Client: The target is a bacterial DUF427 domain-containing protein: MTTATWNGTVIAESDDIVTVEGNAYFPRASVREDVLRPSGTHTVCPWKGTASYLSLEVDGQVNTDAAWFYPEPKDAAKEITDRVAFWKGVEVR

The starting nanobody, numbered sequentially along its chain, is: QLQLVESGGGLVQAGGSMRLSCAASRNSGIYVMGWHRQAPGKQRELVAKIYDGFTDYADSVKGRFTISRDNTKNTVYLQMNSLKVEDTAVYYCAAYDDPGKPGYWGQGTQVTVSS

Consultant: Every structure and mutation effect here is inferred from computational prediction, not measured.

Client: What does Tyr51Arg/Pro99Lys do to the binder in the first round?

Consultant: The predicted effect is strongly negative. In the starting binder, Tyr51 in CDR2 lies against target Trp87 and Lys88, while Pro99 in CDR3 nestles among target Tyr53, Trp68 and Trp87. The variant cannot be placed reliably. Flexible, positively charged side chains probably suit this largely aromatic surface poorly, though either mutation could be responsible.

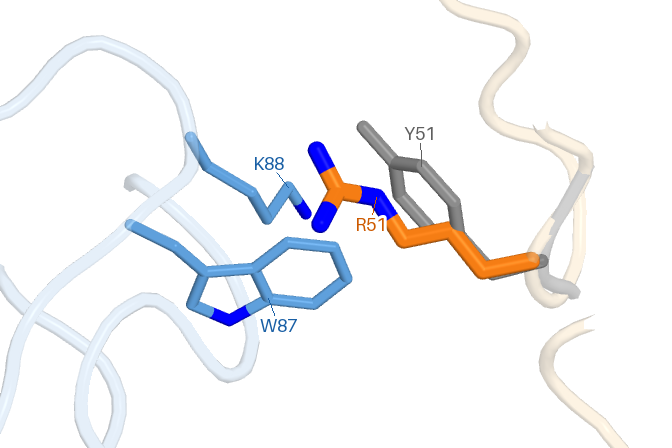
Tyr51Arg overlaid on the earlier pose, with the old side chain gray, the new one orange and target Trp87 and Lys88 blue. Dashes in these pictures mark polar contacts in a single prediction; the text goes by what most predictions agree on, which may be fewer bonds.

Client: What about Asp98Ala/Gly100Gln?

Consultant: That has a large negative predicted effect. Binder Asp98 forms a salt bridge with target Lys48 and hydrogen bonds with target Trp68 and Tyr70, and the backbone of binder Gly100 bonds to target Asn23. Alanine cannot make those side-chain bonds, and glutamine may crowd the loop, but there is no dependable pose to confirm it.

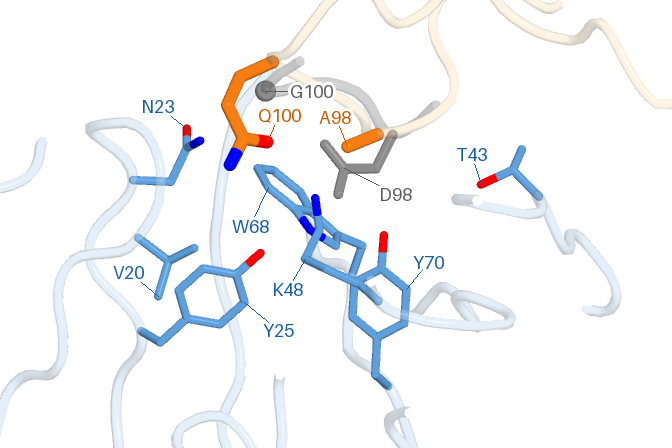
Asp98Ala/Gly100Gln overlaid on the earlier pose, with target Asn23, Lys48, Trp68 and Tyr70.

Client: And Asp98Ser/Lys101Asp?

Consultant: Sharply negative in the prediction, with no clear binding position. The starting design has two complementary charge pairs, binder Asp98 with target Lys48 and binder Lys101 with target Glu21. Serine removes one charge and aspartate reverses the other, which probably undoes both.

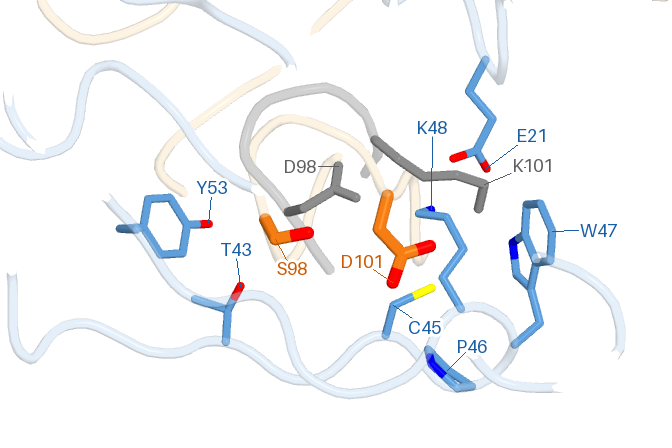
Asp98Ser/Lys101Asp, with target Glu21, Lys48 and Tyr53.

Client: Suppose the mutations are Gly100Asp/Lys101Asp.

Consultant: The predicted effect is again strongly negative. Two carboxylates replace the glycine that bonds to target Asn23 and the lysine that pairs with target Glu21. The placement is uncertain, but with binder Asp97 and Asp98 this puts four acids in a five-residue stretch, which Glu21 plausibly repels.

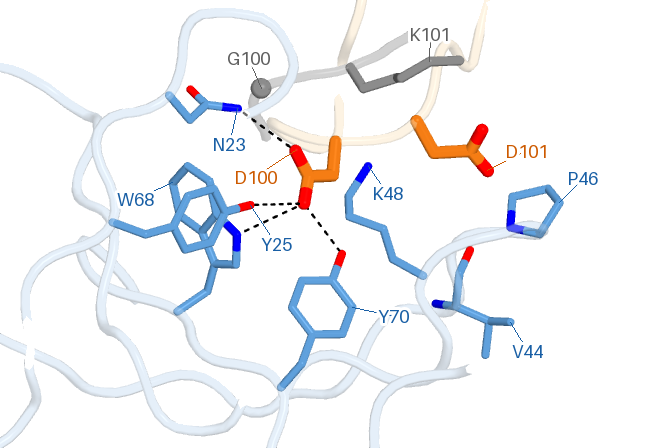
Gly100Asp/Lys101Asp, with target Asn23, Tyr25 and Lys48.

Client: How does Tyr31Ile/Lys101Arg fare?

Consultant: Its predicted effect is strongly positive, and it becomes the working design. In CDR1, Tyr31 touches target Thr41, Thr43 and Tyr53 and hydrogen bonds to target Asp65. The smaller isoleucine keeps only Thr43 and Tyr53. Binder Tyr51 now packs and hydrogen bonds with Asp65, and binder Lys49 meets target Trp87, so trimming position 31 may let CDR2 settle closer. Binder Arg101 preserves the salt bridge to target Glu21, despite lying near the like charge of target Lys48. Neither mutation can be credited alone.

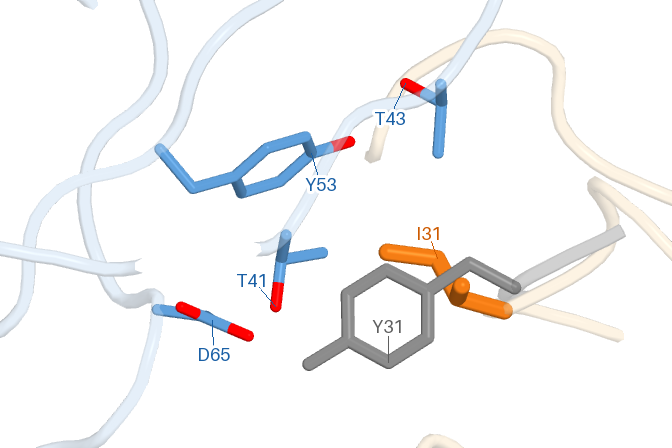
Tyr31Ile, with target Thr41, Thr43, Tyr53 and Asp65.

Client: From that working design, what does Asp98Ser/Arg101Asp give?

Consultant: A heavily negative predicted effect, and no trustworthy pose. As in the third round, the binder gives up both the acid facing target Lys48 and the base facing target Glu21. The added CDR2 contacts apparently cannot compensate.

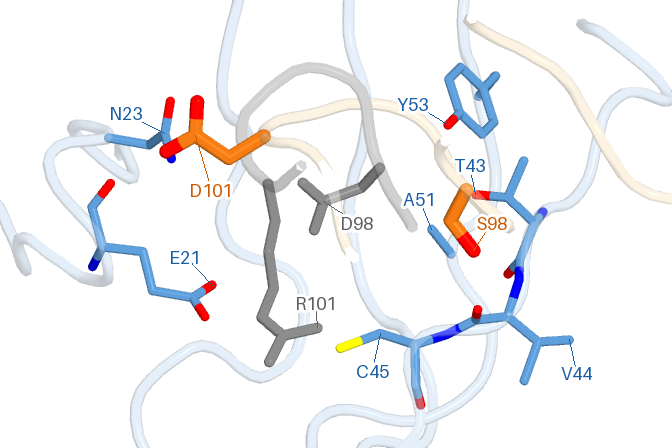
Asp98Ser/Arg101Asp overlaid on the earlier pose, with target Glu21, Asn23 and Tyr53.

Client: What happens with Phe54Leu/Gly100Ile?

Consultant: The prediction is strongly negative. Binder Phe54, in CDR2, rests on target Trp87 and Lys88, and leucine lacks its flat ring. Isoleucine adds a branched side chain where the binder backbone approaches target Asn23. Either could disturb the fit, but the modelled complex is too uncertain to say which.

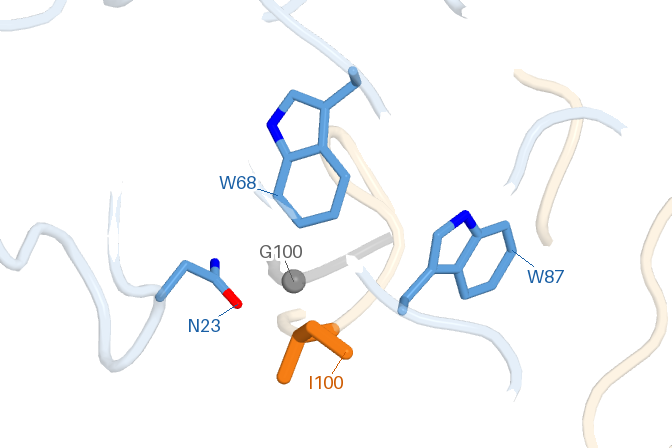
Gly100Ile, with target Asn23, Trp68 and Trp87.

Client: And Pro99Val/Arg101Lys?

Consultant: The predicted effect is very negative, leaving no settled pose. Lysine at 101 already pairs with target Glu21 in the starting design, so suspicion leans toward valine. Though hydrophobic, it lacks the ring with which proline restrains the backbone and fits against target Tyr53, Trp68 and Trp87. Losing arginine may contribute too.

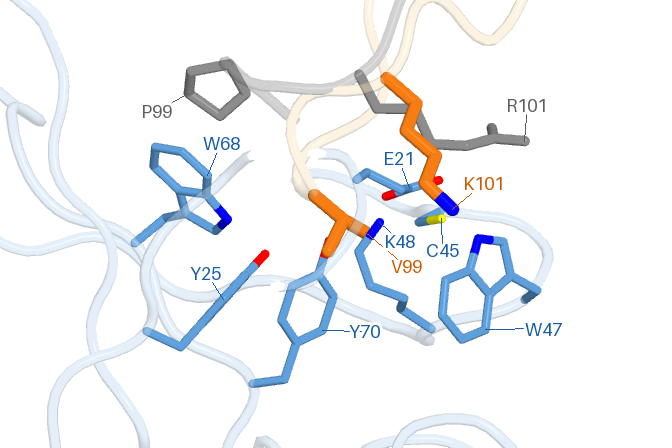
Pro99Val/Arg101Lys overlaid on the earlier pose, with target Glu21, Trp68 and Tyr70.

Client: Where does Asp97Ile/Arg101Phe land?

Consultant: Far on the negative side of the prediction. Binder Asp97 lies against target Cys45 and Pro46 and bonds through its backbone to target Thr43, which isoleucine could in principle also do. Phenylalanine cannot replace arginine's salt bridge to target Glu21, making it the likelier culprit, although no reliable structure emerges.

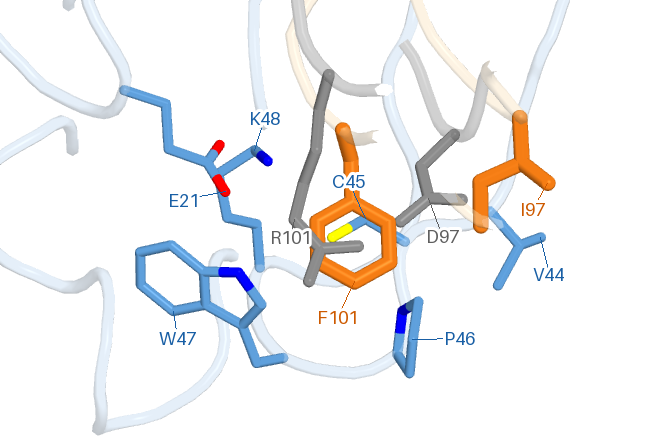
Asp97Ile/Arg101Phe, with target Glu21, Cys45 and Pro46.

Client: What does a round with Ile30Asn/Asp97Phe show?

Consultant: A positive predicted effect, so both mutations join the working design. Binder Ile30 has no steady target contact, whereas asparagine just grazes target Thr41, His42 and Thr43. Binder Phe97 keeps the backbone bond to Thr43 and the packing against target Cys45 and Pro46, while binder Ile31 loses touch with Thr43. A ring may suit that nonpolar patch better than a carboxylate, but the contacts do not clearly explain the gain.

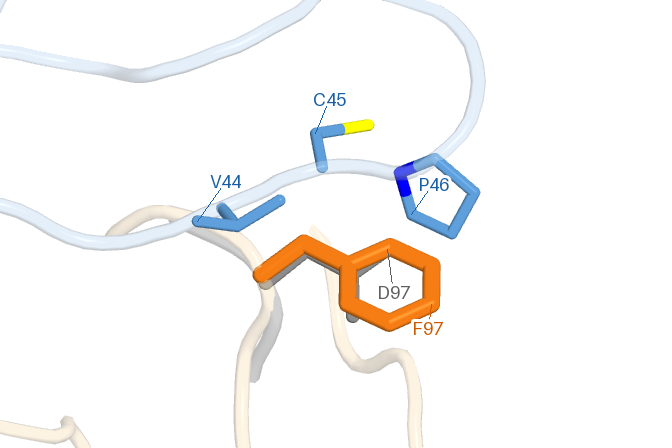
Asp97Phe, with target Val44, Cys45 and Pro46.

Client: How about Tyr51Gln/Asp98Glu?

Consultant: The predicted effect is strongly negative. Binder Gln51 still touches target Trp87 but loses tyrosine's packing and hydrogen bond with target Asp65. Binder Glu98 retains the salt bridge to target Lys48 and the bond to target Tyr70, yet no longer packs against that ring. Binder Gly100 also loses its bond to target Asn23. The longer acid may displace the loop, though the loss at Asp65 could matter as much.

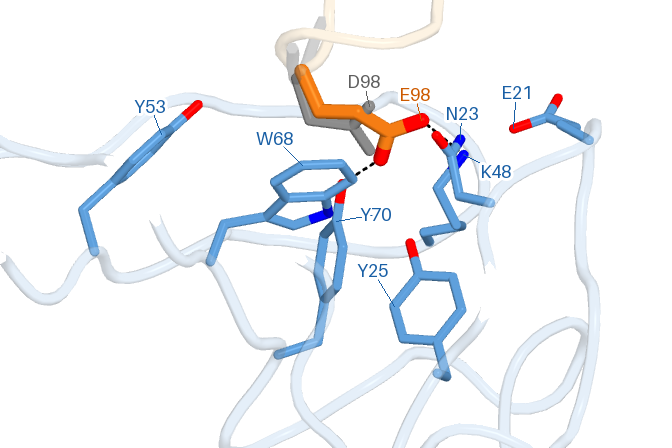
Asp98Glu, with target Asn23, Lys48, Trp68 and Tyr70.

Client: What follows from Pro99Tyr/Arg101Tyr?

Consultant: A large negative predicted effect, with no convincing placement. Tyrosine is probably too bulky for proline's niche among the target's aromatic rings, and at binder position 101 it offers no positive charge for target Glu21.

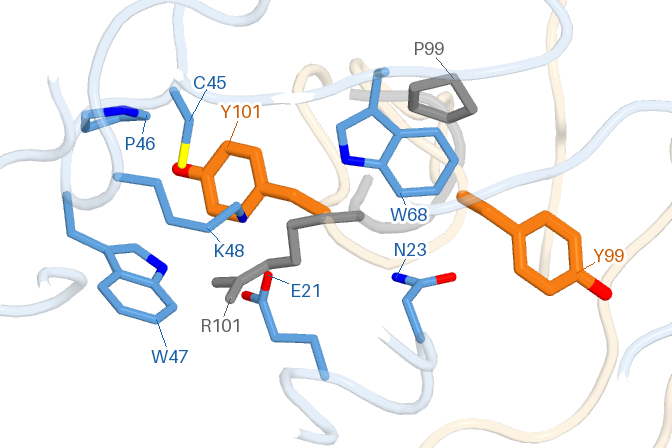
Pro99Tyr/Arg101Tyr, with target Glu21, Asn23 and Trp68.

Client: And from Tyr51Arg/Asp98Val?

Consultant: This too is predicted to be sharply negative. Valine cannot reproduce the polar bonds from binder Asp98 to target Lys48 and Tyr70. Arginine might in principle pair with target Asp65, as tyrosine does through a hydrogen bond, but neither variant carrying Arg51 yields a credible pose.

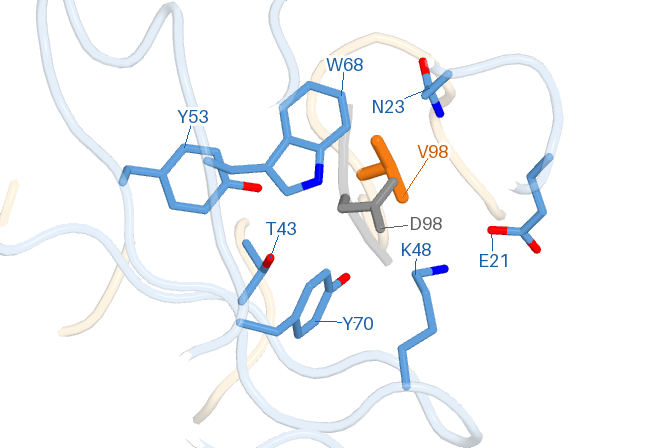
Asp98Val, with target Lys48, Trp68 and Tyr70.

Client: What is the prediction for Phe54Trp/Pro99Met?

Consultant: Strongly negative, with the binding arrangement unresolved. Both replacements are hydrophobic, but tryptophan enlarges the ring beside target Trp87 and Lys88, and methionine puts a flexible chain in proline's compact site. Shape appears to matter here as well as hydrophobicity.

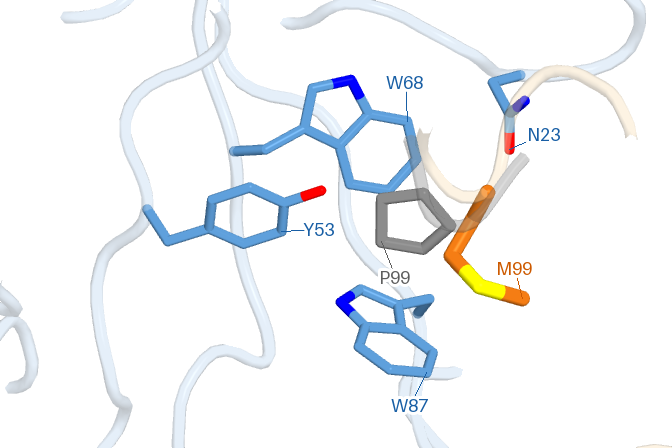
Pro99Met, with target Tyr53, Trp68 and Trp87.

Client: How does Pro99Leu/Arg101Lys compare with the working design?

Consultant: Its predicted effect is markedly negative, and its pose is unreliable. Lysine keeps the charge that target Glu21 pairs with, so this echoes the valine round: an aliphatic side chain seems a poor substitute for proline against the target's rings. The two mutations remain unseparated, however.

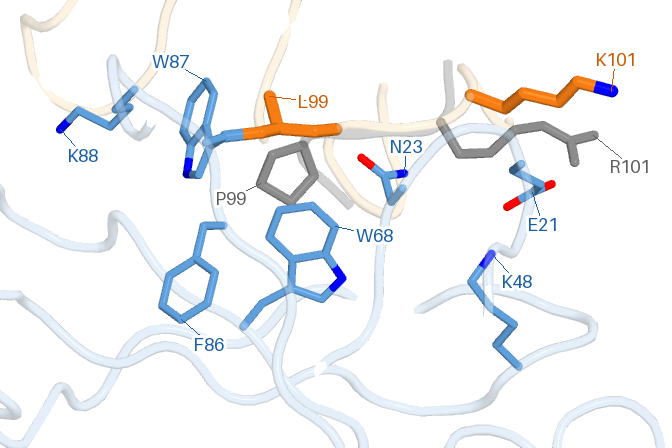
Pro99Leu/Arg101Lys, with target Glu21, Trp68 and Trp87.

Client: What about Phe54Asp/Gly100Ser?

Consultant: The effect is predicted to be heavily negative, and the new contacts cannot be assigned. Aspartate removes the ring lying on target Trp87 and Lys88, and any attraction to that lysine seems insufficient. Even a small serine may also hinder the backbone's approach to target Asn23.

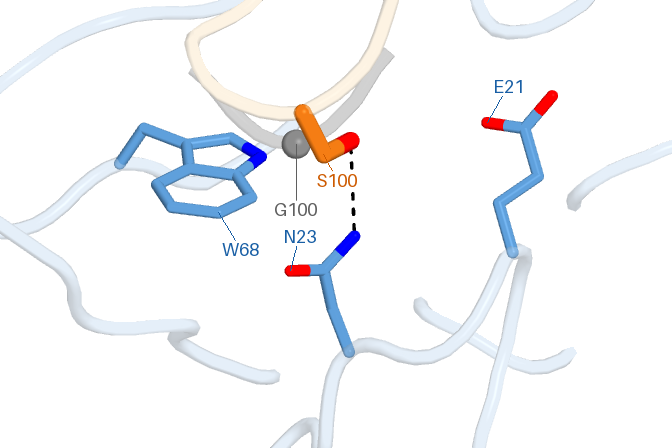
Gly100Ser, with target Glu21, Asn23 and Trp68.

Client: What does Phe97Asp/Arg101Asp do?

Consultant: It has a strongly negative predicted effect. Binder Asp97 keeps the backbone bond to target Thr43 and contact with Cys45 but loses target Pro46. Binder Asp101 forms a salt bridge with target Lys48, yet now faces target Glu21 with a like charge. Binder Asp98 gains a hydrogen bond to target Trp68. The new bonds apparently fail to offset the repulsion and lost contacts.

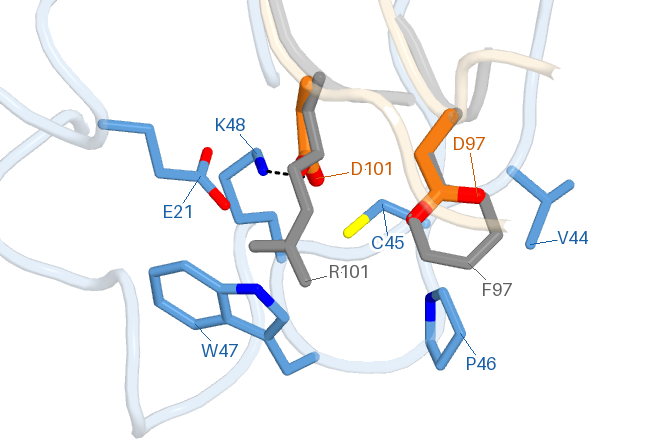
Phe97Asp/Arg101Asp, with target Glu21, Cys45, Pro46 and Lys48.

Client: How does Phe54Glu/Pro99Tyr turn out?

Consultant: The predicted effect is sharply negative, and the binder finds no dependable position. Glutamate takes away the ring that binder Phe54 lays on target Trp87 and Lys88, while tyrosine may again overfill the space binder Pro99 occupies among target Tyr53, Trp68 and Trp87. Either mutation could account for the result.

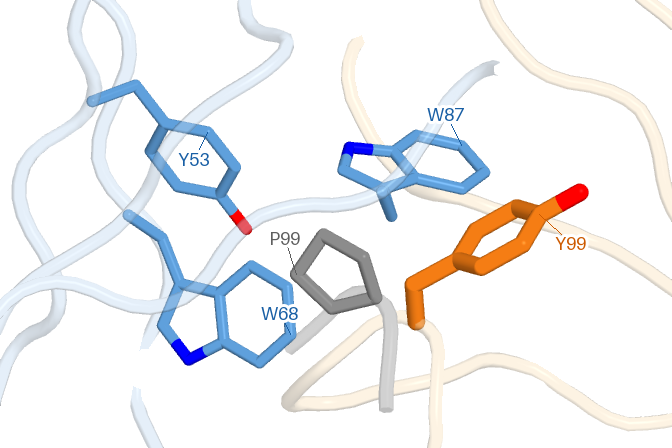
Pro99Tyr overlaid on the earlier pose, with target Tyr53, Trp68 and Trp87.

Client: And Phe54Tyr/Phe97Asp?

Consultant: The predicted effect is roughly neutral, so the working design stays. Binder Tyr54 keeps the packing on target Trp87 and Lys88 and adds a hydrogen bond to the backbone of target Gly89. Binder Asp97 again loses target Pro46, while binder Asp98 bonds to target Trp68 and binder Arg101 reaches target Cys45. The mutations may cancel, or both may matter little. Either way, aspartate is tolerable at 97 here, which suggests that the charge reversal at 101 is the main liability in Phe97Asp/Arg101Asp.

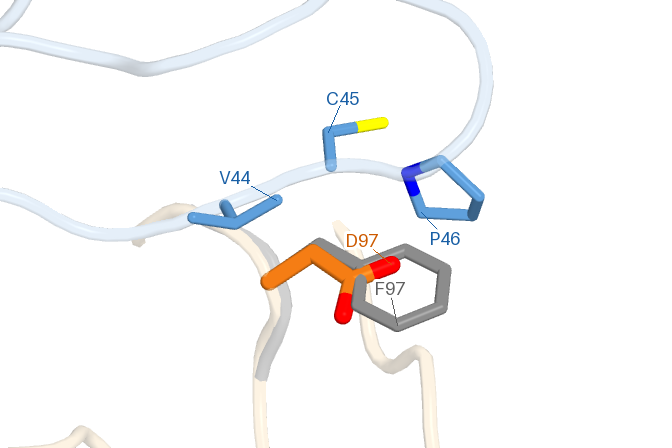
Phe97Asp, with target Val44, Cys45 and Pro46.

Client: Which design comes out best overall?

Consultant: The one carrying Ile30Asn/Tyr31Ile/Asp97Phe/Lys101Arg, with a confidently modelled interface and a strongly positive predicted effect relative to the start: QLQLVESGGGLVQAGGSMRLSCAASRNSGNIVMGWHRQAPGKQRELVAKIYDGFTDYADSVKGRFTISRDNTKNTVYLQMNSLKVEDTAVYYCAAYFDPGRPGYWGQGTQVTVSS

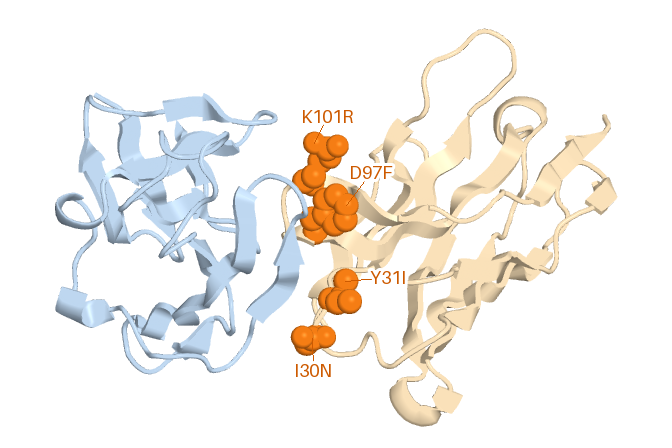
The whole final complex, with the target pale blue, the binder pale orange and the side chains that differ from the start as orange spheres.

Client: What does this target want from a binder?

Consultant: The predictions favor an interface built around the binder's CDR3. That means a short acid at 98 for target Lys48 and Tyr70, proline at 99 against target Tyr53, Trp68 and Trp87, glycine at 100 with its backbone bonded to target Asn23, and a positive charge at 101 for target Glu21, supplied by arginine in the best design. Binder position 97 seems more forgiving, since its bond to target Thr43 comes from the backbone, with phenylalanine covering target Cys45 and Pro46.

In CDR2 they favor tyrosine at 51, touching target Asp65 and Trp87, and phenylalanine or tyrosine at 54, on target Trp87 and Lys88. Binder Val32 and Lys49 add packing around Trp87, and a side chain smaller than tyrosine at binder position 31 may help Tyr51 reach Asp65.

They disfavor removing or reversing the binder's charge at 101, neutralizing or lengthening Asp98, replacing Pro99 or Gly100, and giving up the rings at 51 and 54. Because every round pairs two mutations, each of these preferences is an inference from the overall pattern.